Nanobody variants against a Thomasclavelia MarR family regulator

The target is a MarR family transcriptional regulator from Thomasclavelia: MTDFINKISILIVRILIIGGKMANSLYYLLFKTAHTQRKKNIPFLKELNLAPGQPKVLRYLYEQKRECLQKDITKGCDIEPATVSIMLNKLESNGFIKRNYSEENKRNVYIQLTELGKITFLKWQAYLDEREDITLRDFSKEERKQFINYLERLYDALLKEE

The starting nanobody, numbered sequentially like the target, is: QVQLQESGGGLVQPGGSLRLSCAASGFTLSGKYMNWVRQAPEKGLEWVSAISANSEYIYYKDSVKGRFTVSRDNAKNTLYLQMNSLKPEDAAQYYCAKFDMRKLFGFDYRGQGTQVTVSS

Folding the sequences together gives this model.
């Protein structure tokens, strides 16, 4: 029955696209734009030995500038604990993070980016920024600035909803 | 045709300072992540520092953090590396480089590099 809701969502998207004219609602445009961008970026993620979602964890670790407990990553990335554990296992296997165990509290596992992890995240960010320049090449500097401003205002508005 | 010209190396005593420059021609540094890499005679290529296009993200190899400062001047199309408290292990040929997007962990460096020598 979870499949029923997913099938309805897929059917609705197909009806909007196939049944004539594409809907231009803000919701549809945001969904399709983000989905398309994600699909275009998947091949380079694979080239870096990263799966979708893993760059979010690498960014979080970079921004903390210190070792992090696994629970900090779970909360900071808003990802379920079991999913974070799987992601960390893969990231460690590929050499992007390392785990350090506290001798005083064996349940505390500290997560740290390796140099390889830092370089890999930087390469991903560089790729995204270069792709953005290509995607927005027909937008003026002022149009890009205004577009970002509108998106920031939308995001802030959503965060304020109770 | 992309060209990178590194300069500012030299001989310095331990604890001394040097400022490296990398002038780019044939492409604009603006919009590109740039790296400093180095190579000592008995060692492979070693990453030192990276800086994002707008200087928002800056990274250092752990052994140089706090001693080295990377910066850029996009108007002059130039990348800089301020090196303070230099140690013998910092001696190497230094290059500026882009990421090589066709290799997992490769760098695209095109200049002659500049030699940093640290001796008492």
């Amino acid at each position: 029955m979870t499949d029923f809701i997913n099938k309805i969502s897929i059917l609705i998207v197909r009806i909007l696209i196939i049944g004539g004219k594409m809907a231009n609602s803000l919701y549809y445009l945001l969904f399709k734009t983000a989905h398309t961008q994600r699909k275009k970026n998947i091949p380079f993620l694979k080239e870096l030995n990263l799966a979708p979602g893993q760059p979010k964890v690498l960014r979080y670790l970079y921004e903390q500038k210190r070792e992090c407990l696994q629970k900090d990553i779970t909360k900071g990335c808003d990802i379920e604990p079991a999913t974070v554990s799987i992601m960390l296992n893969k990231l460690e296997s590929n050499g992007f993070i390392k785990r350090n165990y506290s001798e005083e509290n064996k349940r505390n596992v500290y997560i740290q980016l390796t140099e390889l992890g830092k370089i890999t995240f930087l390469k991903w960010q560089a790729y995204l920024d270069e792709r953005e320049d290509i995607t927005l090449r027909d937008f003026s500097k002022e149009e890009r600035k205004q577009f970002i401003n509108y998106l920031e205002r939308l995001y802030d508005a959503l965060l304020k909803e109770e | 045709q992309v060209q990178l010209q590194e300069s500012g190396g030299g001989l310095v005593q331990p604890g001394g300072s040097l400022r490296l420059s990398c002038a780019a021609s044939g492409f604009t540094l603006s919009g590109k992540y740039m790296n400093w890499v180095r190579q000592a005679p008995e060692k492979g290529l070693e990453w030192v520092s990276a800086i994002s296009a707008n200087s928002e993200y800056i990274y250092y190899k752990d052994s140089v953090k706090g001693r080295f400062t990377v910066s850029r001047d996009n108007a002059k199309n130039t990348l800089y590396l301020q090196m303070n408290s230099l140690k013998p292990e910092d001696a190497a040929q230094y290059y500026c480089a882009k990421f090589d997007m066709r290799k997992l962990f490769g760098f695209d460096y095109r200049g002659q590099g500049t030699q940093v020598t640290v001796s008492s």

All structures and binding changes described here are predictions, not measurements.

The first candidate changes the binder's tyrosine 57 to phenylalanine in CDR2, and is predicted to bind about as strongly as the starting design. Tyr57 has no steady contact here, whereas Phe57 rests against the target's Arg59, Tyr62, Phe121, Leu122 and Gln125. The binder's Met101 loses target Phe44, however, which may offset any benefit. The starting design remains the parent sequence.

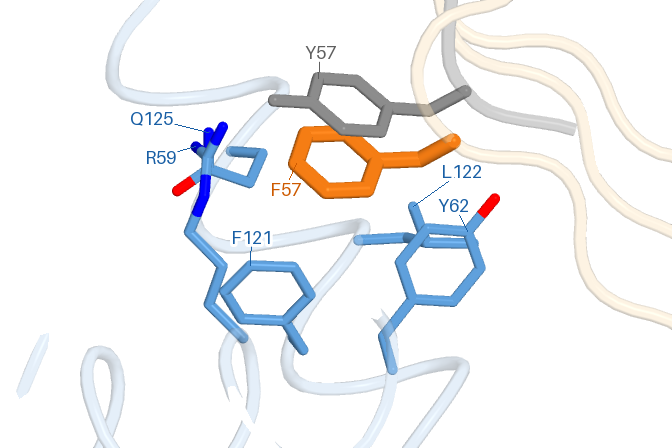
Tyrosine 57 to phenylalanine, with the old side chain gray, the new one orange, and target Arg59, Tyr62, Phe121, Leu122 and Gln125 blue. Throughout, dashed lines are the polar contacts of just the one model drawn; the text follows the consensus of the predictions, so the two can differ.

If you change tyrosine 33 to lysine in CDR1 and methionine 101 to tryptophan in CDR3, predicted binding goes down sharply. In the parent, Tyr33 lies against the target's Gln125, Ala126 and Asp129 and hydrogen-bonds to that aspartate, while Met101 meets target Phe44, Lys123, Ala126 and Tyr127. The variant cannot be placed reliably, so either the lost ring or the bulkier tryptophan could be responsible.

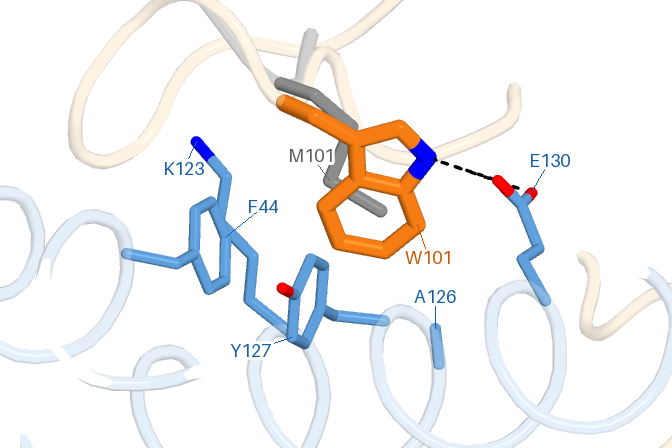
Methionine 101 to tryptophan, beside target Phe44, Lys123, Ala126, Tyr127 and Glu130.

When leucine 29 to phenylalanine in CDR1 and alanine 53 to histidine in CDR2 are introduced, predicted binding improves. Position 29 makes no steady contact in either form. Unlike alanine, His53 reaches the target's Asp129 and hydrogen-bonds to its Asp133. The binder's Lys32 gains a salt bridge to target Glu130 and its Phe107 meets target Ile119, although its Lys61 loses a salt bridge to target Glu115. Better engagement of the acidic patch may explain the gain, but neither replacement is tested alone. Both enter the parent sequence.

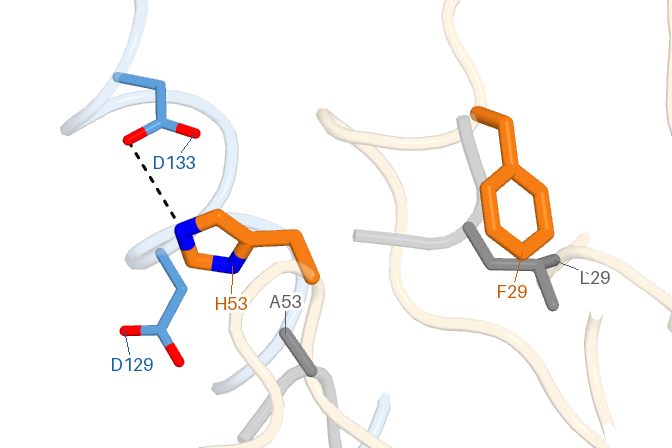
Alanine 53 to histidine and leucine 29 to phenylalanine, with target Asp129 and Asp133.

The predicted effect of serine 30 to arginine in CDR1 with phenylalanine 99 to tryptophan in CDR3 is negative. Neither residue at 30 holds a target contact. Phe99 sits against the target's Leu122, Lys123 and Ala126, whereas Trp99 keeps Lys123 and shifts to Ile119, which the binder's Phe107 no longer touches. The larger ring may fit this spot less well, and the pair is set aside.

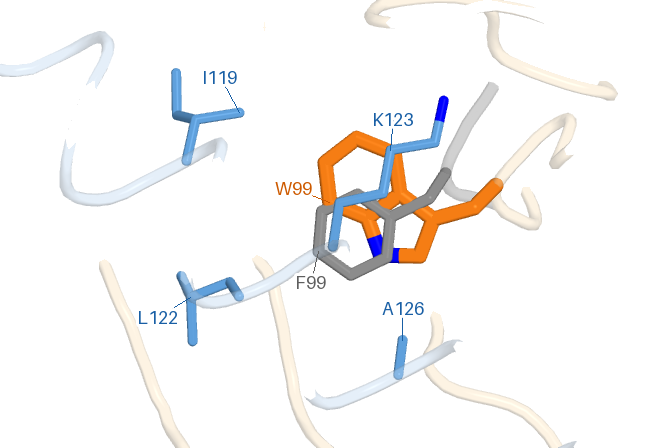
Phenylalanine 99 to tryptophan, near target Ile119, Leu122, Lys123 and Ala126.

Changing lysine 32 to asparagine in CDR1 and phenylalanine 99 to valine leads to a large predicted loss of affinity. No dependable model of this complex emerges. Neutral asparagine cannot keep the salt bridge to target Glu130, and valine probably covers less of the target helix than phenylalanine, so both may contribute.

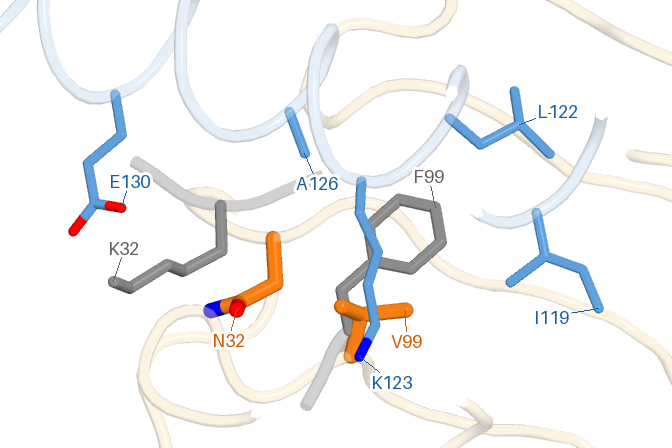
Phenylalanine 99 to valine and lysine 32 to asparagine, with target Ile119, Leu122, Lys123, Ala126 and Glu130.

For the candidate with histidine 53 to tyrosine in CDR2 and phenylalanine 105 to tyrosine in CDR3, computed affinity rises. Position 53 trades its hydrogen bond to target Asp133 for broader packing across Asp129, Glu130 and Asp133. Position 105 stays against target Leu116 and Ile119, and the binder's Tyr33 loses target Gln125. The wider ring contact at 53 is a plausible cause, though the two effects cannot be separated. Both replacements are carried forward.

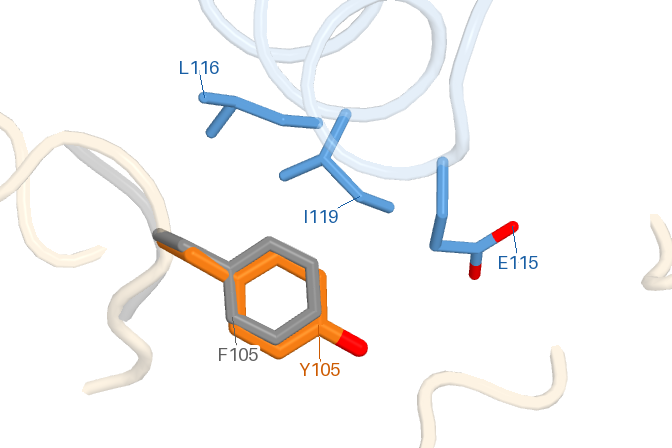
Phenylalanine 105 to tyrosine, beside target Glu115, Leu116 and Ile119.

The candidate combining glycine 31 to histidine in CDR1 with phenylalanine 99 to glutamine is expected to bind far less strongly than the parent sequence. Gly31 only grazes target Glu130, while Phe99 covers target Leu122, Lys123 and Ala126. The variant's placement is uncertain, but a polar amide may suit that largely nonpolar surface poorly. Added bulk at 31 could also matter.

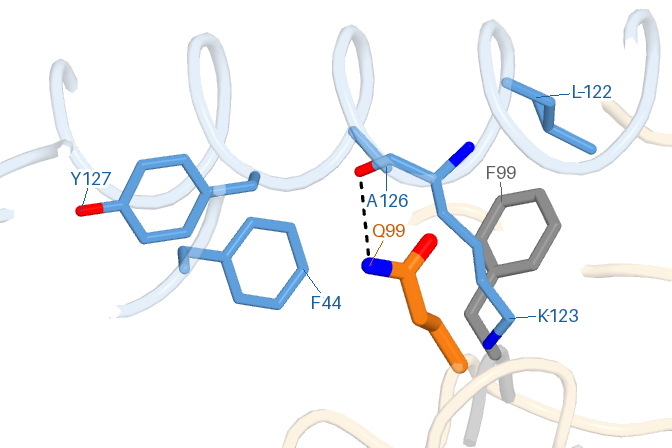
Phenylalanine 99 to glutamine, among target Phe44, Leu122, Lys123, Ala126 and Tyr127.

If you change aspartate 100 to glutamine in CDR3, modelled binding goes down. Both residues hydrogen-bond to the target's Lys123 through the backbone, so the contacts do not explain the difference. Aspartate may help through its charge or by shaping the loop, and it stays.

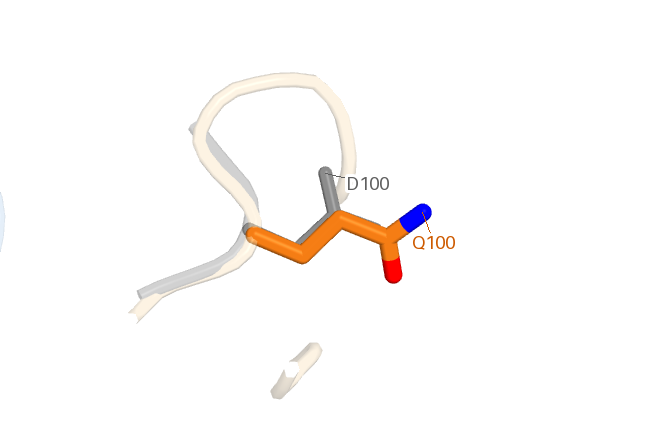
Aspartate 100 to glutamine, with no target residue near enough to be drawn.

When tyrosine 105 to lysine and glycine 106 to aspartate are introduced into CDR3, predicted binding declines. Lys105 keeps target Leu116 but gives up Ile119, and position 106 only brushes target Lys123 either way. The binder also loses Phe107's contact with target Ile119, Tyr53's with target Asp133, and Leu104's backbone hydrogen bond to target Lys123. The new charges may unsettle a loop that lies on a hydrophobic surface.

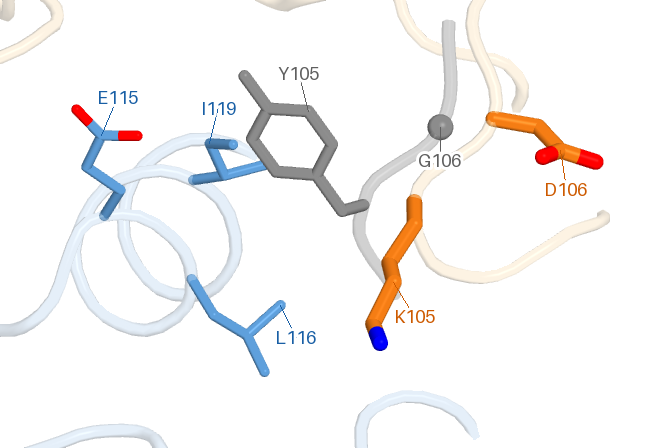
Tyrosine 105 to lysine and glycine 106 to aspartate, near target Glu115, Leu116 and Ile119.

The computed effect of tyrosine 33 to asparagine in CDR1 with leucine 104 to valine in CDR3 is strongly negative. The parent's Tyr33 contacts target Ala126, Asp129 and Glu130, with hydrogen bonds to the acidic residues. Its Leu104 touches target Leu48 and Asn49 and makes a backbone hydrogen bond to Lys123. The shorter side chains may fall short of these partners, though there is no trustworthy structure to confirm it.

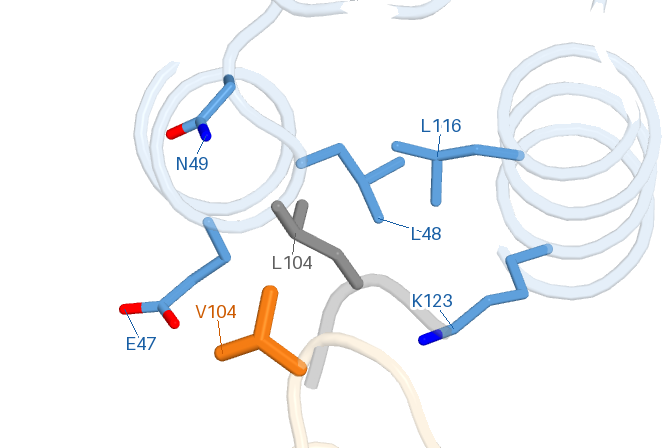
Leucine 104 to valine, overlaid on the earlier design's pose, with target Glu47, Leu48, Asn49, Leu116 and Lys123.

Changing tyrosine 33 to proline and phenylalanine 99 to proline gives a large predicted loss of affinity. The parent's rings together cover the target helix from Leu122 to Glu130, and the variant finds no convincing bound arrangement. Proline removes the aromatic surface and restricts the backbone, so both packing and loop shape may suffer.

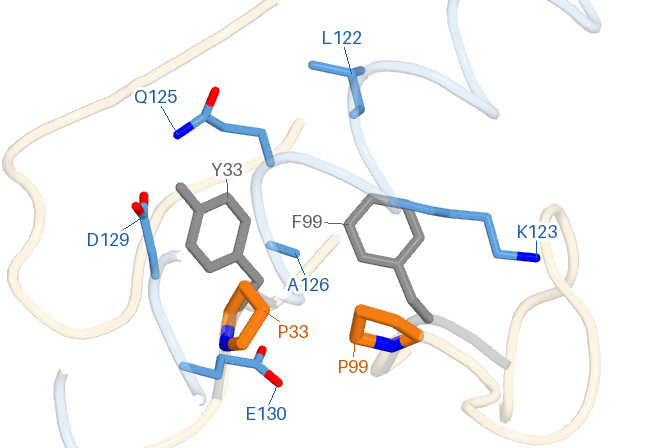
Tyrosine 33 to proline and phenylalanine 99 to proline, overlaid on the earlier design's pose, with target Leu122, Lys123, Gln125, Ala126, Asp129 and Glu130.

For tyrosine 59 to serine in CDR2, predicted affinity rises relative to the parent sequence. Tyr59 leans on target Tyr62 and Leu122, while Ser59 merely skims these and Lys118. The binder's Tyr33 now reaches target Leu122 and Gln125 but loses its backbone hydrogen bond to Glu130. Its framework Trp47 exchanges target Leu122 for Glu115, and its Tyr53 leaves target Asp133. The smaller residue may let neighbouring rings settle more favorably, and Ser59 is kept.

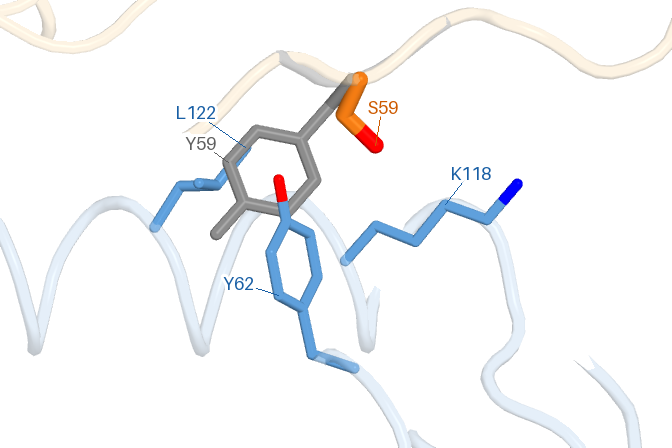
Tyrosine 59 to serine, with the old binder overlaid on the new pose, beside target Tyr62, Lys118 and Leu122.

The candidate with tyrosine 33 to alanine in CDR1 and serine 55 to glycine in CDR2 is predicted to bind less strongly. Tyr33's packing against target Leu122, Gln125 and Ala126 and its hydrogen bond to Asp129 shrink to a faint touch on Ala126. Position 55 has no steady contact before or after. Losing the ring is the likelier cause, despite new packing by binder Lys32 on target Glu130 and binder Met101 on target Tyr127.

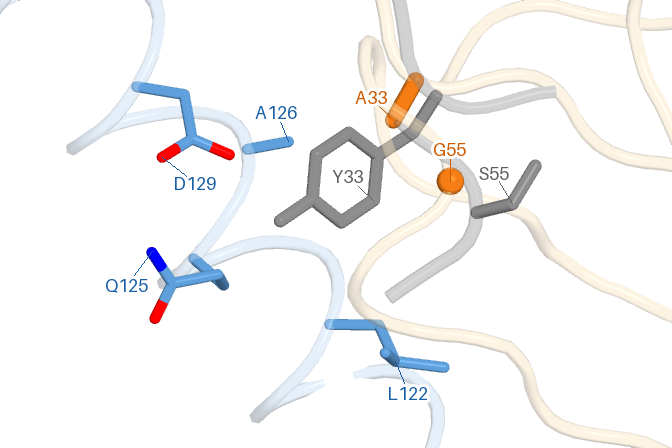
Tyrosine 33 to alanine and serine 55 to glycine, with target Leu122, Gln125, Ala126 and Asp129.

If you change serine 59 to tyrosine in CDR2 and lysine 103 to asparagine in CDR3, expected binding goes down. Tyr59 returns to target Tyr62 and Leu122, undoing the contact shifts that came with serine, while position 103 keeps its backbone hydrogen bond to target Lys123. Since serine alone is favored at 59, the reversal probably explains at least part of the decline.

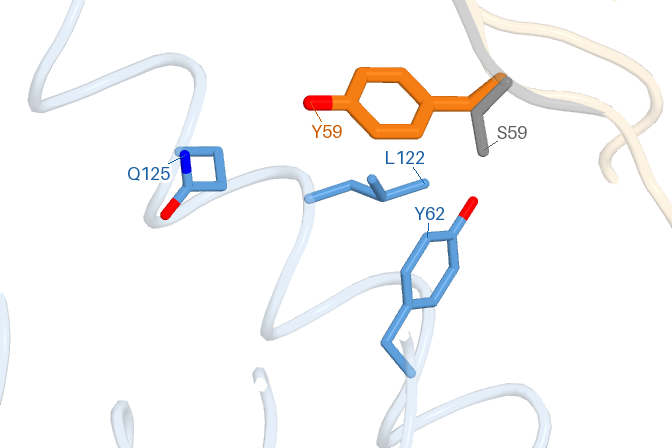
Serine 59 to tyrosine, with the old binder overlaid on the new pose, near target Tyr62, Leu122 and Gln125.

When phenylalanine 99 to tyrosine is introduced alone, predicted binding declines steeply. The ring keeps target Leu122 and Lys123 and adds Ala126, so its own contacts do not explain the loss. Elsewhere, target Glu115 loses the binder's Trp47 and a hydrogen bond from its Tyr105, instead meeting binder Lys61 and Asp62, the latter through a backbone hydrogen bond but with like charges close together. Binder Phe107 also leaves target Ile119. The added hydroxyl may be poorly accommodated and shift the interface, so Phe99 stays.

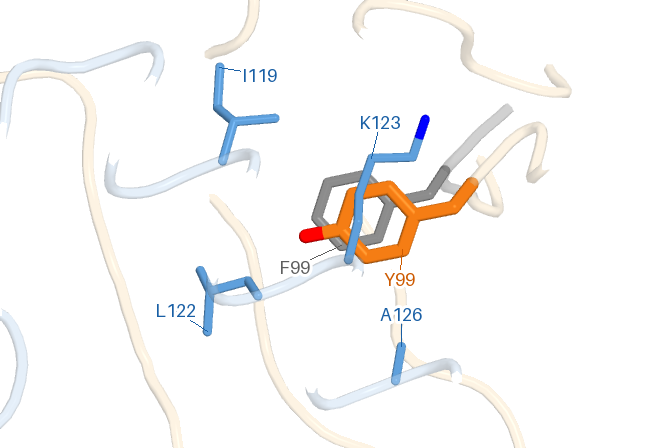
Phenylalanine 99 to tyrosine, beside target Ile119, Leu122, Lys123 and Ala126.

The best design carries leucine 29 to phenylalanine, alanine 53 to tyrosine, tyrosine 59 to serine and phenylalanine 105 to tyrosine. It is predicted to bind far better than the start, with moderate confidence in the modelled interface. Its sequence is: QVQLQESGGGLVQPGGSLRLSCAASGFTFSGKYMNWVRQAPEKGLEWVSAISYNSEYISYKDSVKGRFTVSRDNAKNTLYLQMNSLKPEDAAQYYCAKFDMRKLYGFDYRGQGTQVTVSS

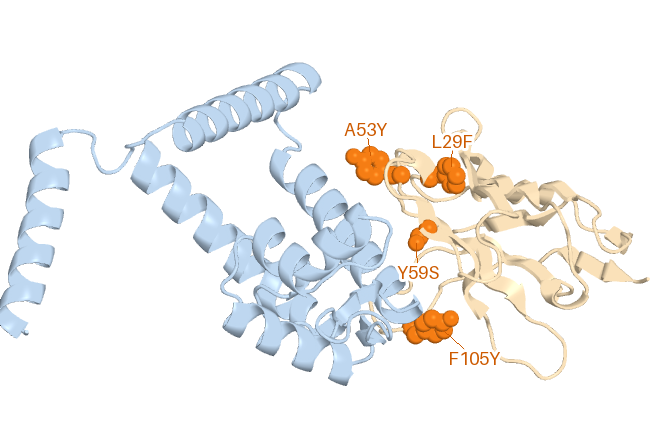
The whole final complex, with the target pale blue, the binder pale orange and the side chains that differ from the start as orange spheres.

The predictions favor a binder that covers the target's helical face from Glu115 to Glu130. The clearest preference is phenylalanine at binder position 99, against target Leu122 and Lys123: every candidate that replaces it fares worse, even with tyrosine as the only change. Binder Tyr33 also appears important, combining ring packing with a hydrogen bond to target Asp129, although it is only ever replaced alongside another residue. At the acidic end of that helix, the favored designs have Lys32 for a salt bridge and a ring at 53, with Phe29 carried along but of unknown individual value.

In CDR3, the predictions favor keeping Met101, Leu104, Tyr105 and Phe107 over the hydrophobic surface that includes target Phe44, Leu48, Leu116 and Ile119. They also favor aspartate over glutamine at 100, within the stretch whose backbone hydrogen-bonds to target Lys123. In CDR2, tyrosine and phenylalanine serve about equally at 57, while small serine is preferred to tyrosine at 59 despite touching the target less. The predictions argue against replacing the rings at binder positions 33 and 99, and against putting lysine and aspartate together at 105 and 106.